Scientist: The surface this nanobody covers is a patch of strands and surrounding loops on an acyl-CoA thioesterase from Burkholderiales. Numbering runs sequentially along each chain, with no antibody scheme.

The target is: MISSDHPFDQAILLVPAESGTYSGHTSEHYWNAISPFGGTTVATLLQAMLQHPHRLGDPLSMTVNFAGPIRQGEFTVQATVARSGRSTQHWQMEIRQAGDEQPVVTGTAVFAVRRDTWSDTEATLPDAAPPTALARYEPPTKVPFLQMYDMRYADCDPLAGGADSTTQCWISDVPPRRLDFPSIAAYCDSFVPRLFVRKGGARPISTVTLSINFHVDSAALAQQHGRHAFGKARANAFNGGYYDQEGQLWAEDGTLLATTHQLVWFRE

The starting binder is: QLQLVESGGGLVQAGGSLRLSCTASGSTIWMGWFRQGPGKEREFVAVIYVLLGITYYVDSVKGRFTISRDNAKNTLYLQMNSLKSEDTAVYYCAAQAGGEIYDDYWGKGTRVTVSS

Predicted structure:
């Protein structure tokens, strides 16, 4: 049950429905060009598992396939435990809307109980100006979801164009919100499209698939007090009407939150 | 199978204006214009996203070209003003059909020639 007025909490709100499914609704605040911002879609799927009575542990990984567009209005989330062991739990998820015979979104996830073991992190936070030293980016378009994020680019103009697809950006929610698993999931889809970075402007794109590996559990996340996450992203290839994006996300204190990868359809 | 039919191409003097039209046979998510000049690769010109009316343009046409759509007629327009010889190309209408986010459809094109 929702206890927050924050637009993001309202956007990912799920109400239990029949047969182990959940009812959700698209948000005007988090709309993109043709469908909901994919980050809220991914965060909604994650929320279905986070609130599920049979949940074991915390998110470890998820993969989401955007098979079709989500229309404005209500949708149904089905989140099913495929296998549950002592320390790991495998999920399958779908999103469906009335009038469609096929799901518009499919996915899988793994939840796990992390153990106390040797640990080391090789992916360190890039050396960049802190968010307080950078200006909030004003996007040139009126796409609604962009207004719900405070994005501050370090050492780059994300739409300048050129041969390098790399961006570095601090991101936080508007209004301010605590960092949690759903916000990490949404941030992993918040990077400016790599094609826009290379071409210096928007072109038709659609995310095909997105995967996230979570590198924090609930205990580690509870130690985070900053508002911002730092995202670094780049493409490895643009080929045959598709490109990839690899990304890394850090908390303000340098804790690695997630690594993520997506494939995107495009028309140049 | 979405069908796209362009019209409105022709010969025009530099500095002149021309309006292209494209009629779609079904619902679309976005519609846009692309062009291919002599000896050049096809390039993006402009796109309009149908639901929110959001538009994007390539820099070389900003301020001169306006993309618009008549929802009732399912028709896309490109108003081209202050035409330059560099705008000479075959102009293609393209669109993504409703529910088919990984396929796009293309018209056969309409030729625009800008004389100096």
């Amino acid at each position: 049950m929702i206890s927050s007025d924050h637009p993001f909490d309202q956007a990912i709100l799920l109400v239990p429905a029949e047969s182990g499914t959940y009812s959700g609704h698209t948000s005007e605040h988090y709309w993109n060009a043709i469908s909901p911002f994919g980050g809220t879609t991914v965060a909604t799927l994650l929320q279905a598992m986070l609130q599920h009575p049979h949940r074991l542990g915390d998110p470890l990984s998820m993969t989401v396939n955007f098979a079709g567009p989500i229309r404005q209005g209500e949708f149904t989330v089905q989140a099913t435990v495929a296998r549950s062991g002592r320390s790991t739990q495998h999920w399958q998820m779908e999103i469906r809307q009335a009038g469609d015979e096929q799901p518009v979104v499919t996915g899988t996830a793994v939840f796990a109980v992390r153990r106390d073991t040797w640990s080391d992190t090789e992916a360190t936070l890039p050396d960049a100006a802190p968010p307080t030293a950078l200006a909030r980016y004003e996007p040139p378009t009126k796409v609604p979801f962009l207004q719900m994020y405070d994005m501050r680019y370090a050492d780059c103009d994300p739409l300048a164009g050129g041969a390098d697809s790399t961006t570095q950006c601090w991101i936080s929610d508007v209004p301010p919100r605590r960092l949690d698993f759903p916000s990490i999931a949404a941030y992993c889809d918040s990077f400016v499209p790599r094609l826009f970075v290379r071409k210096g402007g928007a072109r038709p794109i659609s995310t095909v698939t997105l995967s996230i590996n979570f590198h924090v559990d609930s205990a580690a996340l509870a130690q985070q007090h900053g508002r911002h996450a730092f995202g670094k992203a780049r493409a490895n290839a643009f080929n045959g009407g598709y490109y990839d994006q690899e990304g890394q996300l850090w908390a303000e204190d340098g804790t690695l939150l997630a690594t993520t990868h997506q494939l995107v359809w495009f028309r140049e | 199978q979405l069908q796209l039919v362009e019209s409105g191409g022709g010969l025009v003097q530099a500095g002149g204006s021309l309006r292209l039209s494209c009629t779609a046979s079904g619902s679309t998510i976005w519609m846009g214009w692309f062009r291919q000049g002599p000896g050049k690769e096809r390039e993006f010109v402009a796109v309009i996203y149908v639901l929110l009316g959001i538009t994007y343009y390539v820099d070389s046409v900003k301020g001169r070209f306006t993309i618009s759509r008549d929802n009732a007629k399912n028709t896309l327009y490109l108003q081209m003003n202050s035409l330059k010889s560099e705008d000479t190309a075959v102009y293609y209408c393209a669109a993504q059909a409703g529910g088919e986010i990984y396929d796009d459809y293309w018209g056969k094109g309409t030729r625009v020639t800008v004389s100096s």

What does that patch offer?

Colleague: The target's strands present F66, S206, T207, V208 and W265. Its loops add nonpolar surface at W31, I34, P69 and P204, and a positive charge at R267. The structures and effects we discuss are a structural model's predictions, plausible but unconfirmed by measurement.

Scientist: With the starting binder as the current lead, what does D104K do in CDR3?

Colleague: Predicted binding is far weaker. The binder's D104 rests against target W265 and forms a salt bridge with R267. With lysine, no reliable complex emerges, probably because attraction to that arginine turns into repulsion.

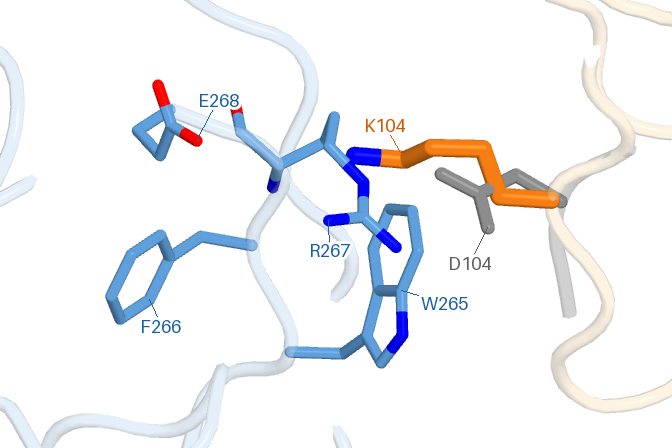
D104K laid onto the earlier pose, with the old side chain gray, the new one orange and target W265, F266, R267 and E268 blue. These views use one predicted model apiece and draw its polar contacts as dashes; the discussion ignores those that don't recur across predictions.

Scientist: And Y102W, in the same loop?

Colleague: It scores below the current lead. The tyrosine hydrogen-bonds to the backbone of target F66 and T207, and lies against those residues, A67, S206, V208 and W265. The variant's placement is uncertain, but an indole may be too bulky here.

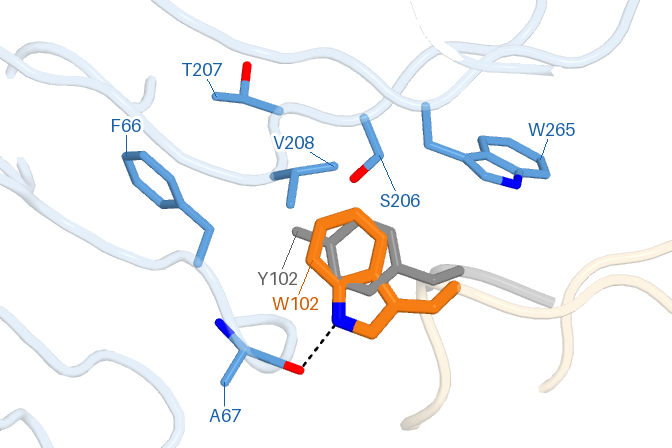
Y102W among target F66, A67, S206, T207, V208 and W265.

Scientist: What about D104F?

Colleague: Predicted affinity falls sharply, and the binder has no dependable position. Phenylalanine could in principle lie against target W265 as aspartate does, but it cannot form the salt bridge to R267, which is the likely loss.

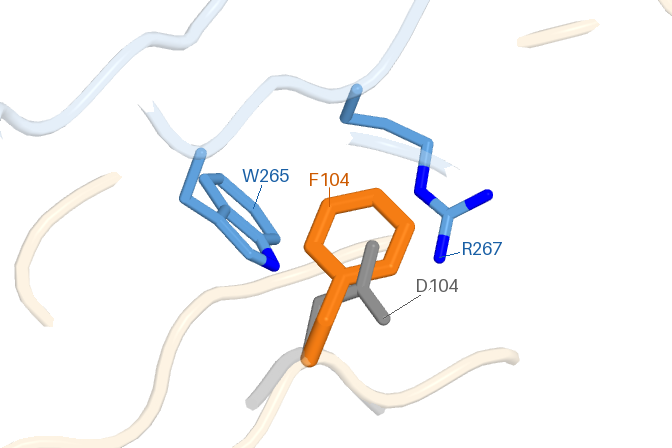
D104F overlaid on the earlier pose, beside target W265 and R267.

Scientist: How does W30V fare, in CDR1?

Colleague: It is expected to reduce affinity greatly. The binder's W30 sits against target P204, a favorable pairing of an aromatic face with a proline ring. Valine is presumably too small to cover that surface, though its contacts cannot be assigned with confidence.

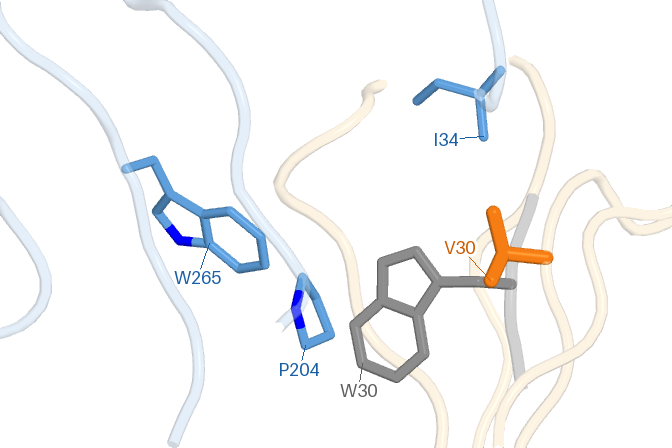
W30V with target I34, P204 and W265.

Scientist: What happens with Q96E, early in CDR3?

Colleague: This variant scores far below the current lead and has no trustworthy bound structure. Glutamine only grazes target I34, S206 and W265, so the contacts explain little. One possibility is the cost of partly burying an unpaired charge.

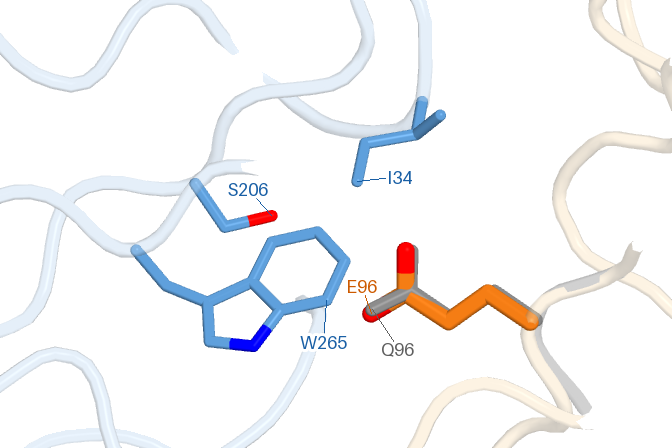
Q96E superimposed on the earlier pose, near target I34, S206 and W265.

Scientist: And I101L, further along that loop?

Colleague: Predicted binding is stronger, and this becomes the current lead. Isoleucine touches target G68 and P69. Leucine keeps both, reaches F66 and S206, and adds a hydrogen bond from its own backbone to S206. Moving the branch away from the backbone seems to let it settle more closely.

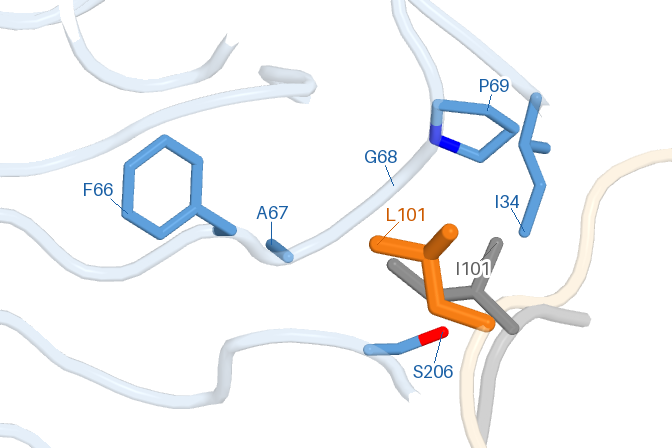
I101L with target F66, G68, P69 and S206.

Scientist: What does L52Y do in CDR2?

Colleague: Predicted affinity falls. Leucine contacts both target W31 and the helix residue P144, whereas tyrosine keeps only W31. The longer, flat side chain apparently fits less well between them.

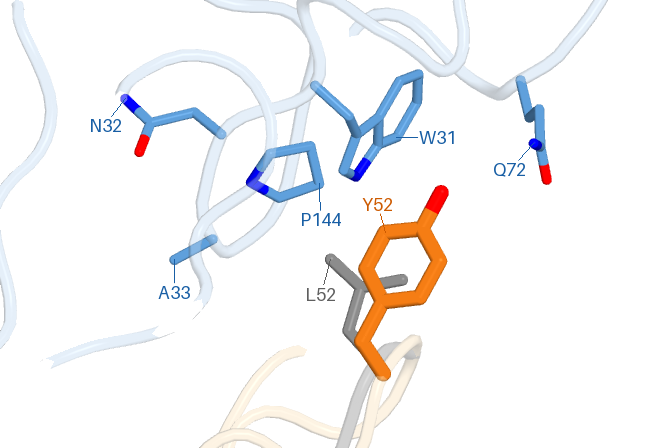
L52Y near target W31, N32, A33, Q72 and P144.

Scientist: How about Y102L?

Colleague: Predicted binding is much weaker. In the current lead, tyrosine still bonds to the backbone of target F66 and T207 while lying against S206, V208 and W265. The variant cannot be placed reliably, but leucine lacks both a ring and a polar group, and either could matter.

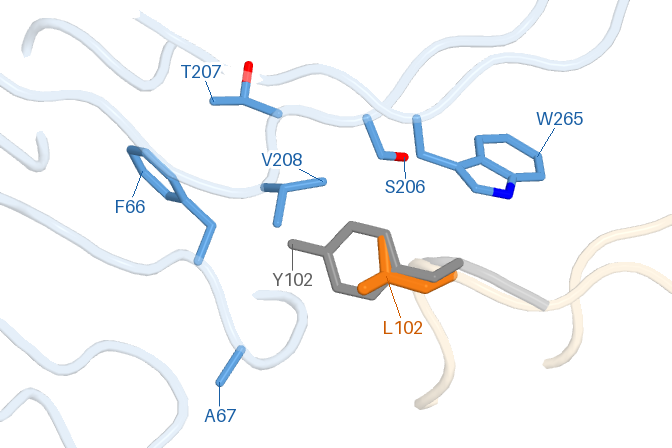
Y102L with target F66, S206, T207, V208 and W265.

Scientist: And L101T?

Colleague: It scores far below the current lead. Threonine hydrogen-bonds to the backbone of target A67, but gives up leucine's packing against F66, G68, P69 and S206 and the backbone bond to S206. Elsewhere, binder D104 loses touch with target W265, while target E268 gains a backbone bond with binder F44 and an unfavorable neighbor in binder E41. The new hydrogen bonds apparently cannot repay the lost packing.

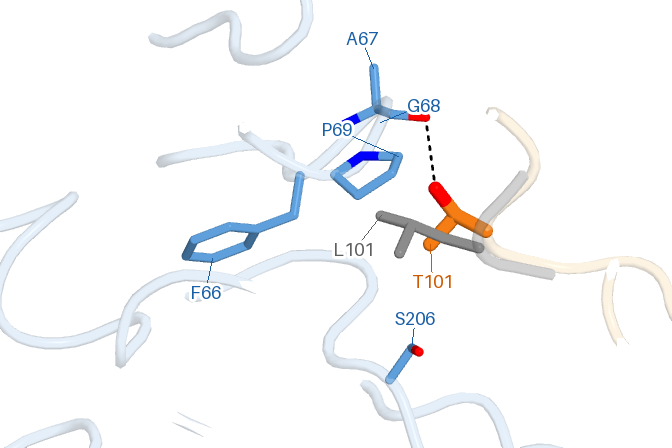
L101T beside target F66, A67, G68, P69 and S206.

Scientist: What is the effect of D104Y?

Colleague: It is expected to reduce affinity severely, and the model finds no convincing arrangement. Tyrosine offers a hydroxyl, but that seems no replacement for aspartate's compact negative charge beside target W265 and R267.

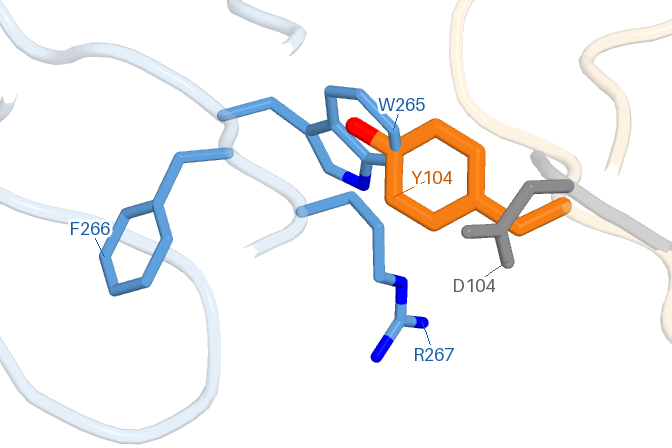
D104Y laid over the earlier pose, with target W265, F266 and R267.

Scientist: Where does Y102M land?

Colleague: Far below the current lead, with its bound geometry left uncertain. Methionine is flexible, but it is unlikely to reproduce tyrosine's ring packing or its hydrogen bonds to the backbone of target F66 and T207.

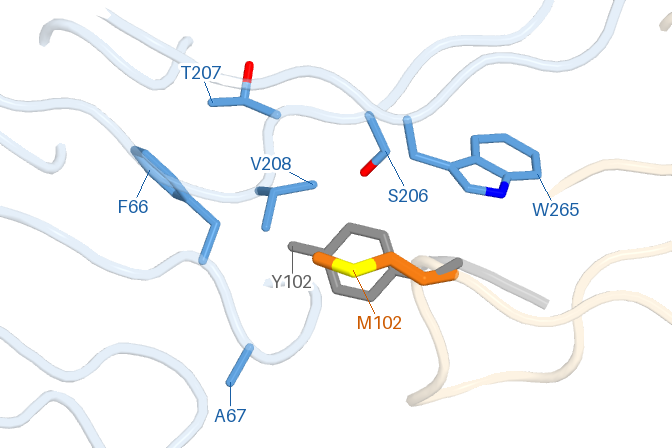
Y102M among target F66, S206, T207, V208 and W265.

Scientist: What about L52I?

Colleague: Predicted affinity is essentially unchanged, so the current lead keeps leucine. Isoleucine trades contact with target W31 and P144 for contact with A33, apparently an even exchange.

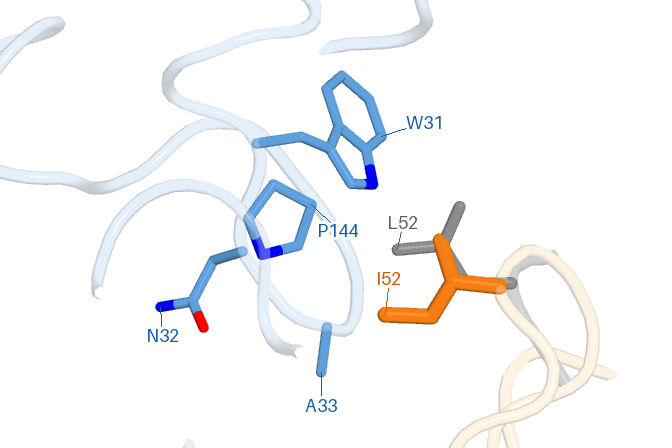
L52I with target W31, N32, A33 and P144.

Scientist: And L52V?

Colleague: Predicted binding is weaker. Valine also touches target A33 in place of W31 and P144, so the contacts alone do not separate it from isoleucine. Being one carbon smaller, it may bury less surface.

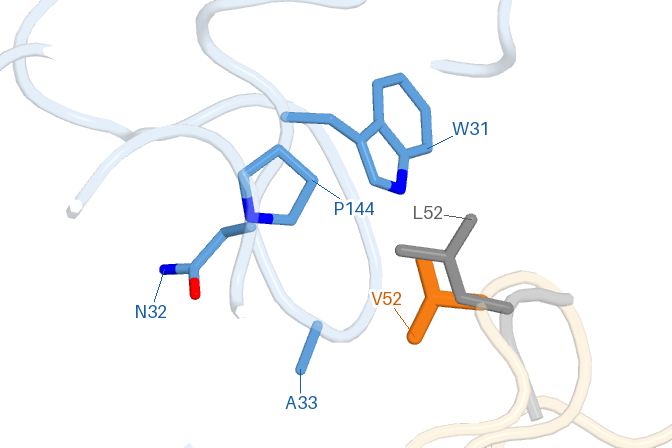
L52V beside target W31, N32, A33 and P144.

Scientist: How does Y102H compare?

Colleague: Predicted affinity rises sharply, and histidine joins L101 in the current lead. It keeps tyrosine's hydrogen bonds to the backbone of target F66 and T207, its packing against S206, V208 and W265, and its backbone bond to W265. It also hydrogen-bonds to S206, although binder L101 loses its own bond there, and binder W30 now reaches target W265. A compact ring with polar atoms seems to suit this site, which would fit the results for tryptophan, leucine and methionine too.

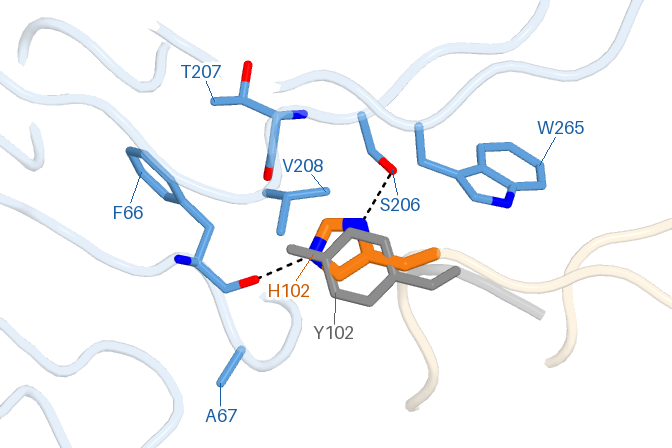
Y102H with target F66, A67, S206, T207, V208 and W265.

Scientist: What does D103P do next door?

Colleague: Predicted binding is far weaker, with no reliable placement. The aspartate only brushes target W265, so lost contact is an unlikely cause. Proline restricts the backbone and may distort the loop that holds binder H102 and D104.

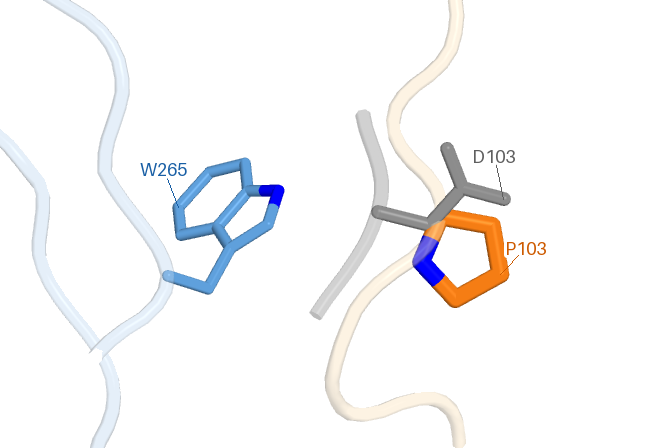
D103P next to target W265.

Scientist: And I29N, in CDR1?

Colleague: This substitution is expected to enhance affinity, and it is carried into the current lead. Both side chains lie against target I34. Meanwhile binder R42 comes near the like-charged target R267, and binder H102 loses its hydrogen bond to target S206. These contacts do not account for the gain.

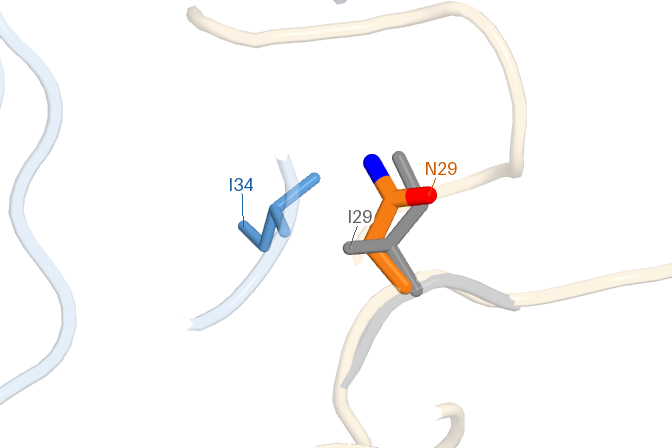
I29N beside target I34.

Scientist: What happens with Y49R, in CDR2?

Colleague: Predicted affinity falls steeply. The tyrosine covers target A33 and I34, while the arginine variant yields no credible complex. A positive charge probably suits that nonpolar patch poorly, especially with target R203 nearby.

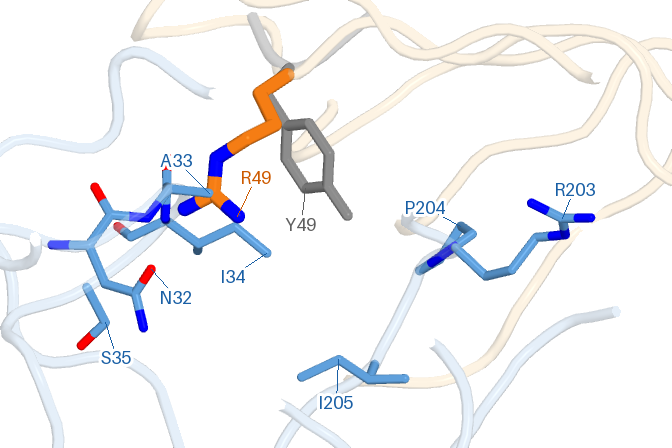
Y49R overlaid on the earlier pose, near target A33, I34, R203 and P204.

Scientist: Which design comes out best overall?

Colleague: The one carrying I29N+I101L+Y102H. Its predicted binding is far stronger than the starting binder's, and its interface is modelled with confidence.

Its sequence is: QLQLVESGGGLVQAGGSLRLSCTASGSTNWMGWFRQGPGKEREFVAVIYVLLGITYYVDSVKGRFTISRDNAKNTLYLQMNSLKSEDTAVYYCAAQAGGELHDDYWGKGTRVTVSS

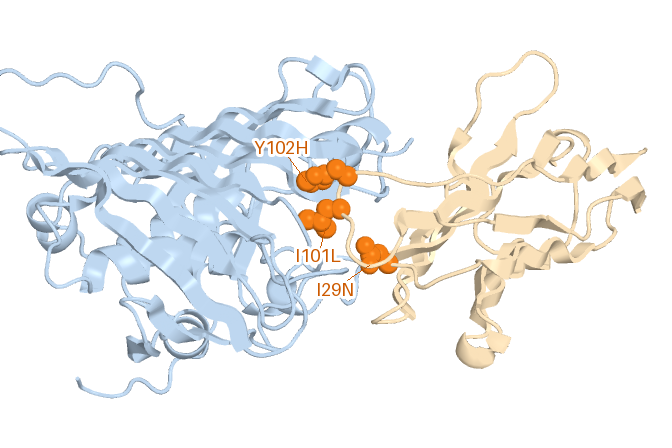
The whole final complex, with the target pale blue, the binder pale orange and the side chains of I29N+I101L+Y102H as orange spheres.

Scientist: So what does this target want from a binder?

Colleague: The predictions favor a CDR3 fitted closely to the target's strands. In the final model, leucine at binder position 101 covers target F66, G68 and P69 and again makes its backbone bond to S206. Position 102 does best with histidine, a small polar ring that packs against target S206, V208 and W265 and bonds to the T207 backbone. Position 104 favors aspartate, paired with target R267.

Around that core, they favor the binder's aromatic W30 against target P204 and W265, and its Y49 against target A33 and I34. Leucine or isoleucine suits binder position 52, and asparagine is preferred to isoleucine at 29, for unclear reasons.

On the binder, the predictions argue against lysine or aromatics at 104, oversized or nonaromatic hydrophobic side chains at 102, threonine at 101, valine at 30, and valine or tyrosine at 52. They also disfavor a positive charge at 49, a negative charge at 96 and proline at 103, even though the last two positions make little contact with the target.